Q: What chemical problem does this site on the bacterial DUF309 domain-containing protein pose?

A: Its helical surface sets aromatic rings beside a run of acidic side chains, so a binder has to accommodate both greasy and charged patches. The structures here are computed, and each outcome comes from comparing modelled interfaces, with nothing measured.

Q: The target sequence is: MSVQPPFDPAAAHRWFSGDFFNRVWEYLEKNDRSCEDSEKMLSLAHASLAHWRLREDATPQNFSIGYWQVSRVYAVLGMAELAHRYGVLSLHAAENEPPFYRAYAHEAIARAAQVGGDDATRMEHLEKARALLDEIEDDEERALLEPDLSELAS

The starting binder, an 84-residue minibinder, is: MSPEERARRVLATLERLARRALRALEDPEARRRAGPNYAHNFRRYLEEAREEGGRDTRALIKLAHLARRAYFGQGGLFDPEERR

This is the structural model for those sequences.
Amino acid sequence: MSVQPPFDPAAAHRWFSGDFFNRVWEYLEKNDRSCEDSEKMLSLAHASLAHWRLREDATPQNFSIGYWQVSRVYAVLGMAELAHRYGVLSLHAAENEPPFYRAYAHEAIARAAQVGGDDATRMEHLEKARALLDEIEDDEERALLEPDLSELAS
Amino acid sequence: MSPEERARRVLATLERLARRALRALEDPEARRRAGPNYAHNFRRYLEEAREEGGRDTRALIKLAHLARRAYFGQGGLFDPEERR
């Protein structure tokens, strides 16, 4: 007989997958992150993703967004190779999803390339994201994506 | 469509998202989950973006950043399970 935890693990995964994702945003908003802040942010992003992996109800859209967040975390920390890796994982998860998710995965790859000084890759993926932006019908989704792509064009 | 009209449309859409998020933050539990600065920063960045009618690209990026956090729905303010 295995020992059971004194709580419901499935409920914990449901709670922490979202809770930790939201906490990462507080660190992403900081202009002057300490080394400790950076480690906390990275830990929270990966912990959120781990809880998503353990949820029975996780979807490809959930992983697309989760991988995107981890990619963004590595990008703001200046770690271009890891930011790229997670951008590619986001794109794979978004493969059969609406254009909004695929466009944001390309945004993540373009941003990783910008951090790494790879202008060719940045422009390639920015161009792909803009083409997908044209396919998005929802005006809220377009309004979220347009400023991110404009930032990467500069 | 003129560049000014396009900028106004983006701003108007982000403003709708911001006001939806601010309404959700009237719930104390939602405020606790969002953290201490989220509503304040949303109001501040909305004001900054409105000053130039959406033509200030940097202000729009900051506003979109907060709107994106609310929109993605992974335990966020727009997650159907979290809207109650």

How do they meet?

A: Mainly through binder helices 1 and 4. Mutations always belong to the binder, and the partners they touch belong to the target. Each step is compared with the current lead, initially the starting design.

Q: Arg16 and Arg20, in helix 1, form salt bridges with target Asp139 and Glu140, while Leu60 in helix 4 grazes Pro147. What do Arg16Gln, Arg20Tyr and Leu60Glu do?

A: The predicted effect is strongly negative, and the binder cannot be placed reliably. Removing positive charge and adding negative charge probably suits this acidic surface poorly.

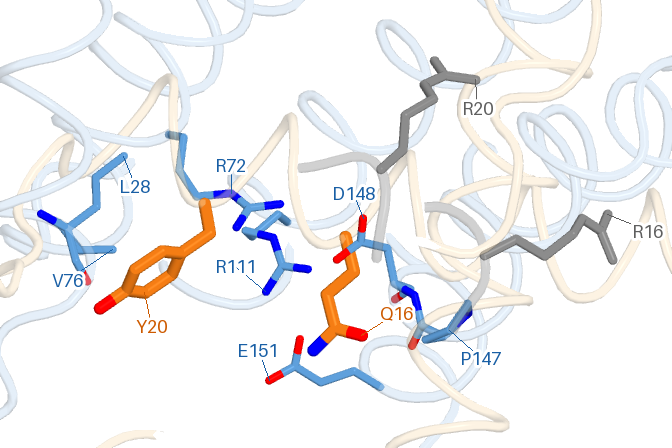
Arg20Tyr and Arg16Gln, overlaid on the earlier pose, with target Pro147, Asp148 and Glu151; old side chains are gray, new ones orange and target residues blue. These views use one predicted model apiece and draw its polar contacts as dashes; the discussion ignores those that don't recur across predictions.

Q: Val10 in helix 1 rests against Ala143 and Glu146. Phe72 in helix 4 meets Ile65, Trp68, Phe100 and Tyr104. What about Val10Ser with Phe72Leu?

A: This variant is expected to be a weaker binder. Ser10 only brushes its partners, Leu72 loses Trp68 and Tyr104, and binder Arg16 loses its bridge. Both smaller side chains seem to leave surface uncovered.

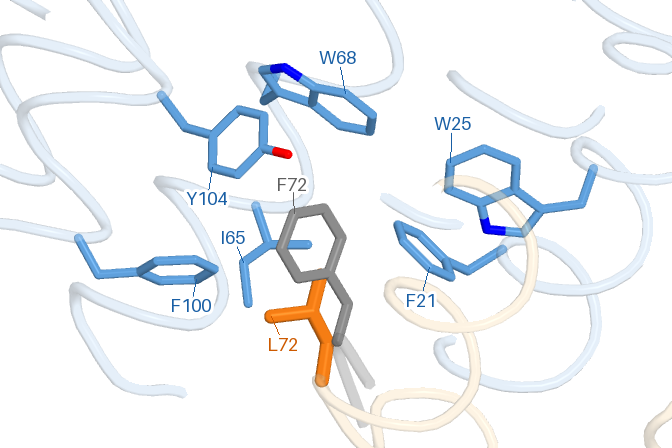
Phe72Leu with target Ile65, Trp68, Phe100 and Tyr104.

Q: And Arg16Phe, Ala67Glu and Phe72His? Arg16 pairs with Asp139, Ala67 in helix 4 skims Leu144, and Phe72 occupies that aromatic cluster.

A: A much weaker binder is expected, with no dependable pose. Histidine may be too polar for the cluster, though either charge change could also be responsible.

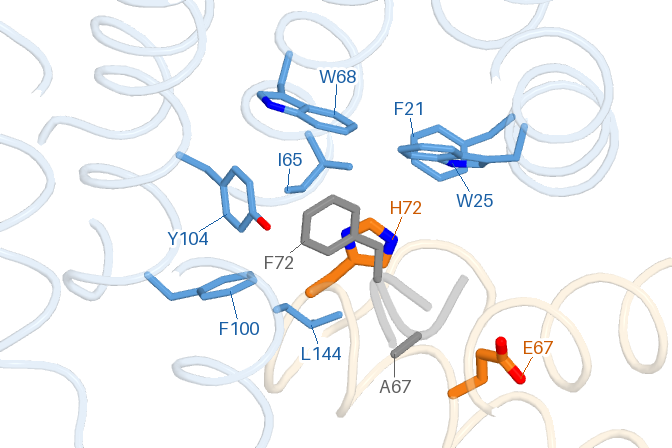
Phe72His and Ala67Glu with target Trp68, Phe100, Tyr104 and Leu144.

Q: In helix 4, Leu66 lightly touches target Glu29. Arg68 lies against Trp25, Trp68, Tyr104 and Leu144 and bridges to Asp148, close to the target's own Arg72. How do Leu66Asn and Arg68Glu fare?

A: Their predicted effect is heavily negative, leaving the pose uncertain. Glutamate would plausibly repel Asp148 and cover less aromatic surface than arginine.

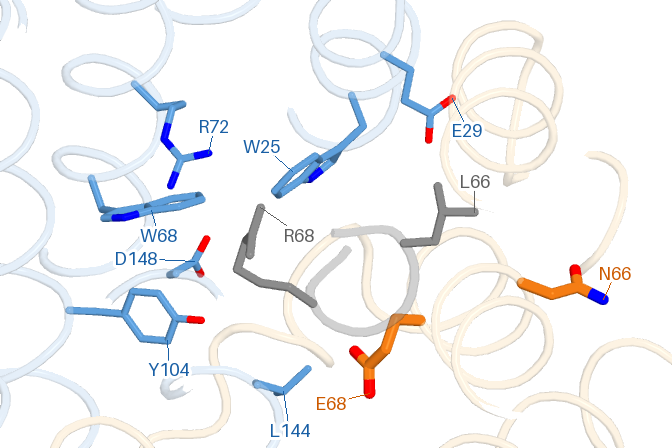
Arg68Glu and Leu66Asn, overlaid on the earlier pose, with target Trp25, Glu29, Arg72 and Asp148.

Q: Thr13 in helix 1 contacts Asp139, Glu140 and Ala143, and His65 in helix 4 contacts Trp25. What follows from Thr13Ser and His65Arg?

A: The design is expected to be a stronger binder and becomes the current lead. Ser13 keeps only Glu140, and Arg65 has no settled partner. Binder Phe72 gains Trp25, while Arg16 lets go of Asp139. Better aromatic packing or the added positive charge might account for the gain.

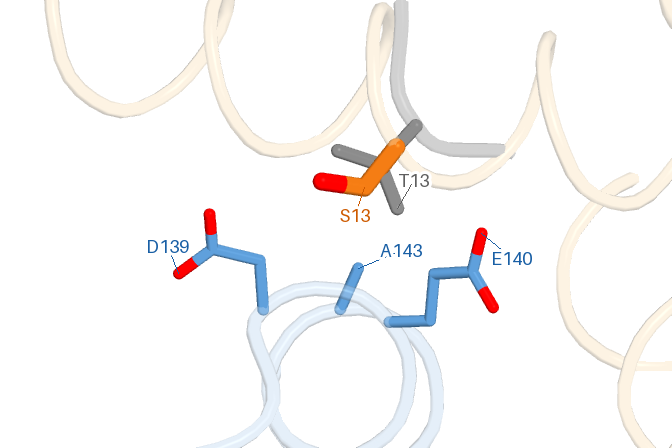
Thr13Ser with target Asp139, Glu140 and Ala143.

Q: Arg68 still bridges to Asp148 beside target Trp68 and Tyr104. Tyr71, also in helix 4, nestles against Phe100 and Leu144 and hydrogen-bonds to Glu141. What of Arg68Tyr with Tyr71Ala?

A: The predicted effect is large and negative, and no trustworthy arrangement emerges. Tyrosine cannot replace the salt bridge, and alanine offers neither ring nor hydroxyl, so both losses may matter.

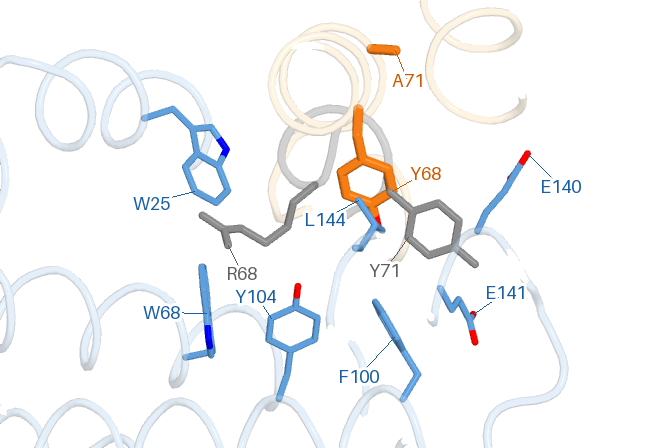
Arg68Tyr and Tyr71Ala, overlaid on the earlier pose, with target Trp68, Phe100, Glu141 and Leu144.

Q: Arg16 and Arg20 now both pair with Glu140. Suppose they change through Arg16Gly and Arg20Leu?

A: That is expected to give a far weaker binder, whose position is unresolved. Neither replacement can form a salt bridge, and glycine may also loosen helix 1.

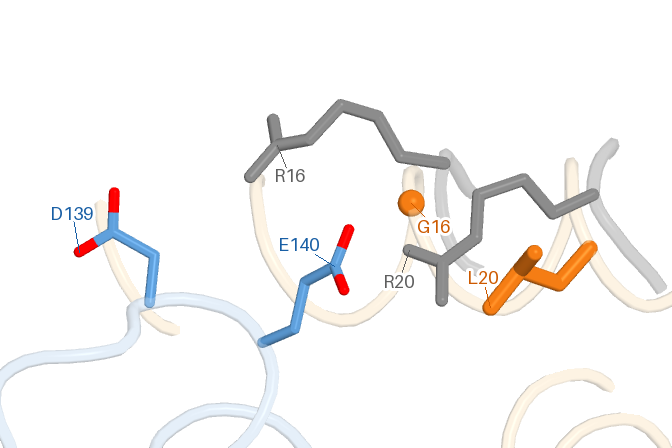
Arg20Leu and Arg16Gly, overlaid on the earlier pose, with target Asp139 and Glu140.

Q: The binder's Glu29, in helix 2, grazes Trp15. Arg69 in helix 4 leans on Trp25 and bridges to the target's Glu29. What happens with Glu29Met and Arg69Ile?

A: The predicted effect is negative. Met29 settles against Trp15 and Ile69 keeps Trp25, but the bridge disappears. Binder Phe72 loses Trp25 and Ala64 loses Pro147, while Arg68 trades packing with Tyr104 for a hydrogen bond. The new contacts apparently fail to repay the losses.

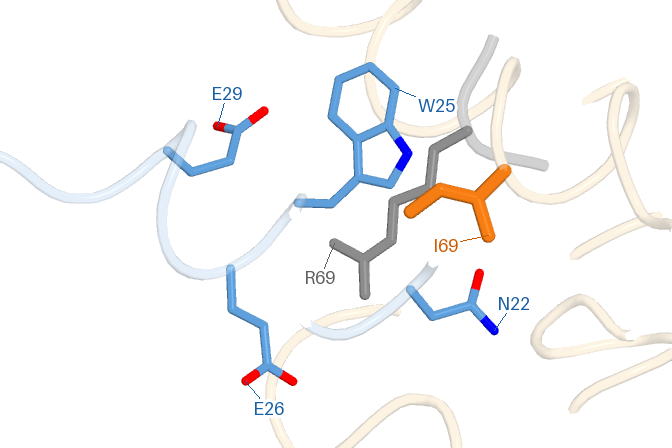
Arg69Ile with target Asn22, Trp25 and Glu29.

Q: Leu17 in helix 1 touches Glu140 and Leu144, and Ile61 in helix 4 touches Pro147 and Glu151. What do Leu17Phe and Ile61Glu bring?

A: A much weaker binder is expected. Phe17 loses Leu144, Glu61 sits close to Asp148 and Glu151, and binder Phe72 slips off Trp25. Repulsion among the acids is a likely cause, although the bulkier ring may contribute.

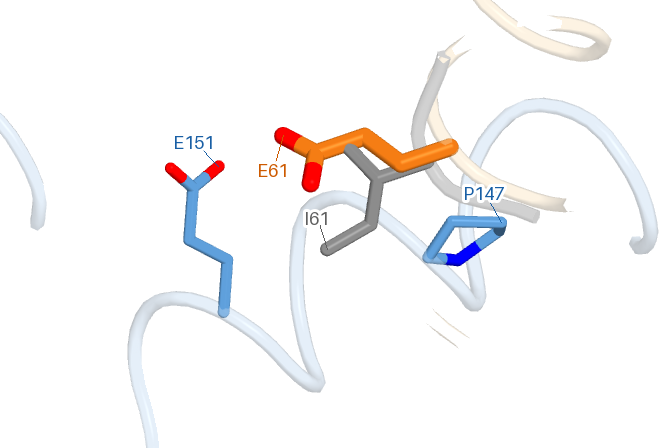
Ile61Glu with target Pro147 and Glu151.

Q: Leu14 in helix 1 lies against Ala143, and Arg69 has its Trp25 contact and Glu29 bridge. How about Leu14Gln with Arg69Lys?

A: The predicted effect is sharply negative, with no reliable docking. Lysine keeps the charge but lacks arginine's flat end group, and glutamine puts polarity at a nonpolar contact. Either could be costly.

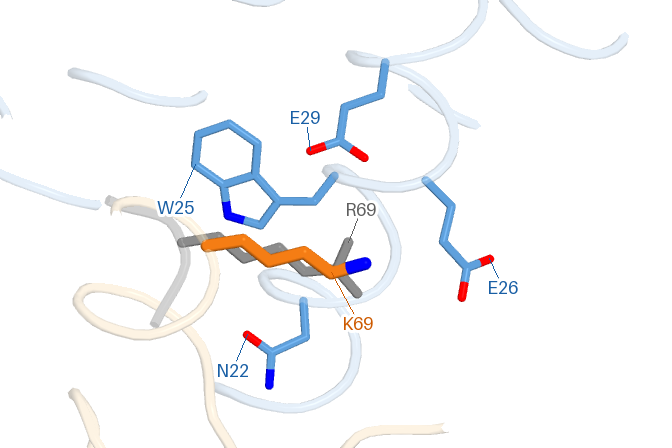
Arg69Lys with target Asn22, Trp25 and Glu29.

Q: Ala64 in helix 4 sits against Pro147. What if Ala64Arg accompanies Leu14Phe at the Ala143 contact?

A: The pair is expected to make a weaker binder. Phe14 reaches Leu144 as well and Arg64 keeps Pro147, but binder Arg6, Val10 and Arg68 lose packing with Glu146, Ala143 and Tyr104, respectively. The extra bulk may displace the helices.

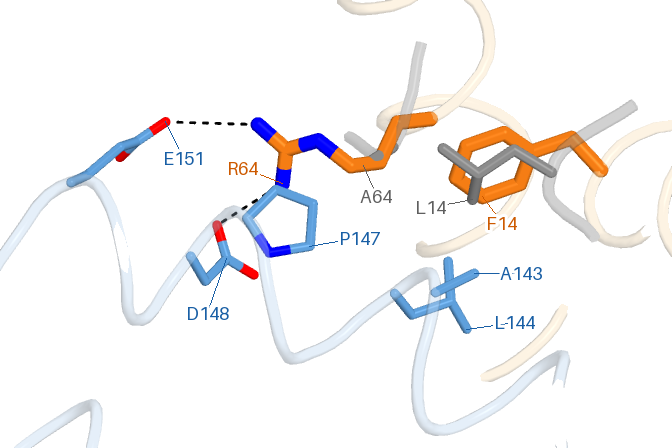
Ala64Arg and Leu14Phe with target Ala143, Leu144 and Pro147.

Q: And Leu14Glu with Leu66Tyr, where the leucines touch Ala143 and, faintly, target Glu29?

A: Here the predicted effect is strongly negative, and the complex is poorly defined. Glutamate would place a charge at a nonpolar contact within an acidic stretch, but the tyrosine's share is unknown.

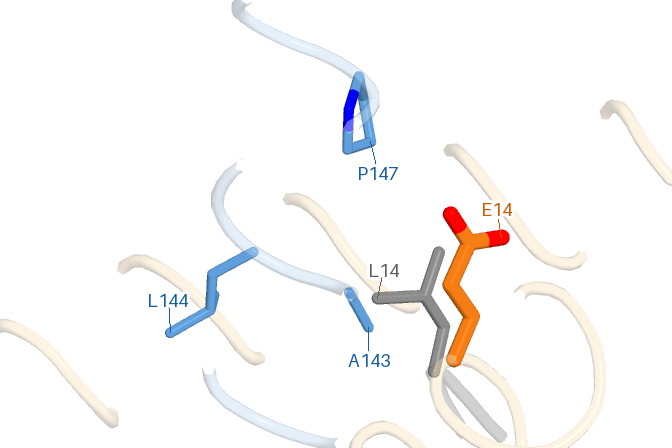
Leu14Glu with target Ala143, Leu144 and Pro147.

Q: Gln74, in the loop after helix 4, touches Trp52 and Ile65 and hydrogen-bonds to Asn62, including its backbone. What comes of Gln74Phe plus Leu14Gly at the Ala143 contact?

A: The variant is expected to be a far weaker binder and finds no convincing pose. Phenylalanine cannot make those hydrogen bonds, and glycine removes leucine's packing, so both sites probably suffer.

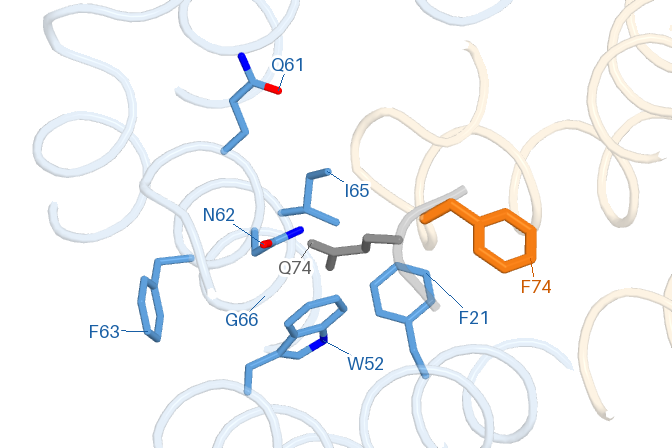
Gln74Phe with target Phe21, Trp52, Asn62 and Ile65.

Q: His40 in helix 3 has no lasting partner, and Ile61 still meets Pro147 and Glu151. What do His40Glu and Ile61Leu do?

A: Their predicted effect is positive, and both enter the current lead. Glu40 stays out of contact and Leu61 keeps the same partners, so the contacts do not explain it. Leucine's greater preference for helices is one possibility.

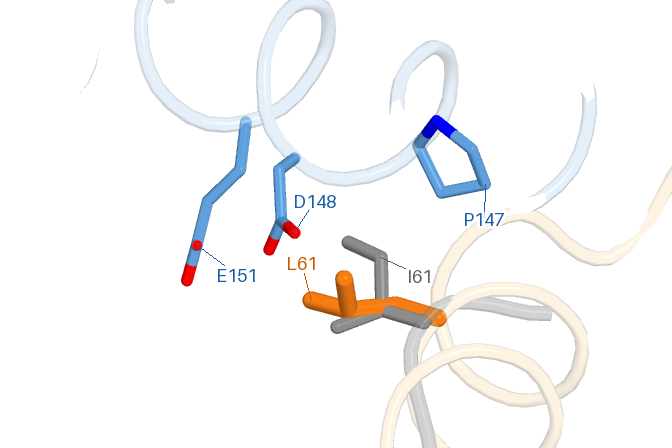
Ile61Leu with target Pro147, Asp148 and Glu151.

Q: Arg19 in helix 1, Glu51 in helix 3 and Gly73 in the loop all lack steady target contacts. What about Arg19Glu, Glu51Arg and Gly73Asn?

A: A stronger binder is expected, and all three are carried forward. Only Asn73 reaches the target, brushing Phe21. Binder Leu61 gains Asp148, Arg68 gains Trp25 and Arg69 hydrogen-bonds to Asn22, though Gln74 loses some packing with Asn62. The benefit may be indirect, through a resettled helix 4.

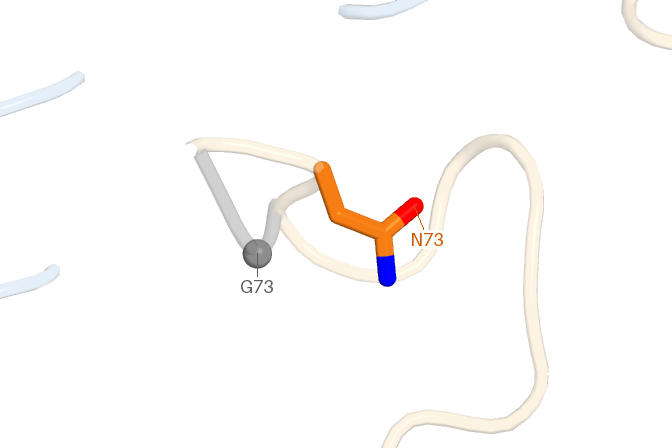
Gly73Asn, with no target residue close enough to draw.

Q: Leu17 touches Glu140 and Leu144, while Leu61 touches Pro147, Asp148 and Glu151. How do Leu17Gln and Leu61Gln compare?

A: The predicted effect is about neutral, so the current lead stays. Gln17 gives up Leu144 but hydrogen-bonds to the Glu140 backbone, and Gln61 keeps Pro147 and Glu151. Binder Arg16 regains Asp139. New polar contacts may offset the lost packing.

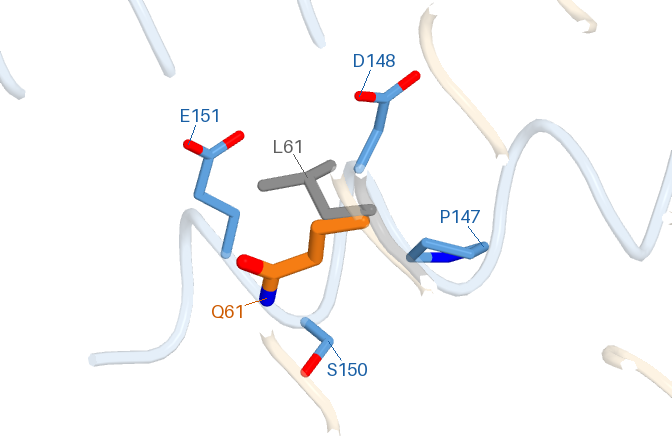
Leu61Gln with target Pro147, Asp148 and Glu151.

Q: In the loop, Asn73 and Gly75 just skim Phe21 and Gly18. What is the result of Asn73Ile with Gly75Asn?

A: This is expected to be a weaker binder. Ile73 grazes Asn22, and Asn75 has no steady partner. Binder Phe72 loses Tyr104, Gln74 loses Phe21 and Ser13 loses Glu140. The loop may need backbone angles that these replacements adopt less readily.

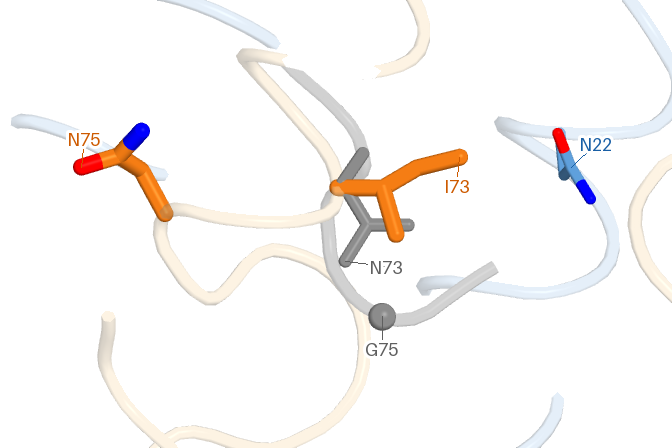
Asn73Ile and Gly75Asn with target Asn22.

Q: Which design comes out best overall?

A: The one carrying Thr13Ser, Arg19Glu, His40Glu, Glu51Arg, Ile61Leu, His65Arg and Gly73Asn. It is expected to be a much stronger binder than the start, and its interface is confidently predicted.

Its sequence is: MSPEERARRVLASLERLAERALRALEDPEARRRAGPNYAENFRRYLEEARREGGRDTRALLKLARLARRAYFNQGGLFDPEERR

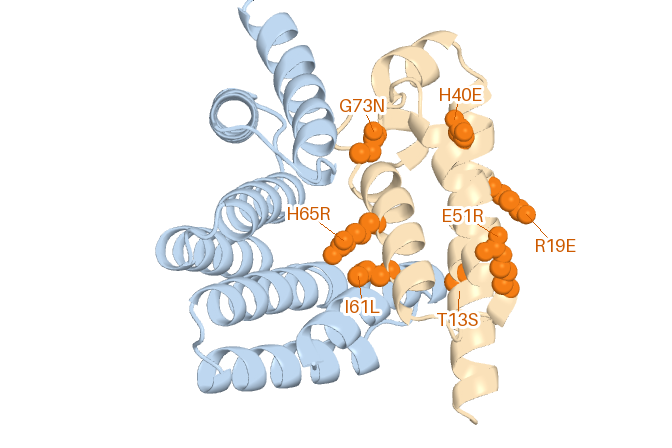
The final complex, with the target pale blue, the binder pale orange and side chains that differ from the start as orange spheres.

Q: What does this target want from a binder?

A: Mutations came in groups, so single-position preferences are inferences. The predictions favor aromatic side chains at binder positions 71 and 72: tyrosine to meet target Phe100 and Glu141, and phenylalanine among Phe21, Trp25, Trp68, Phe100 and Tyr104. Beside them, binder Gln74 supplies hydrogen bonds to target Asn62.

They also favor arginines facing the acids: binder Arg16 and Arg20 at Glu140, Arg68 at Asp148, and Arg65, which in the final model bridges to Glu151 despite nearby target Arg72 and Arg111. Binder Arg69 serves target Trp25 and Asn22. Moderate nonpolar side chains suit binder positions 10 and 14 against Ala143, while positions 17 and 61 accept leucine or, changed together, glutamine.

The predictions argue against acids at binder positions 14, 61 and 68, added bulk at 14 and 64, stripping the interface arginines, and giving up the aromatic side chains at 71 and 72.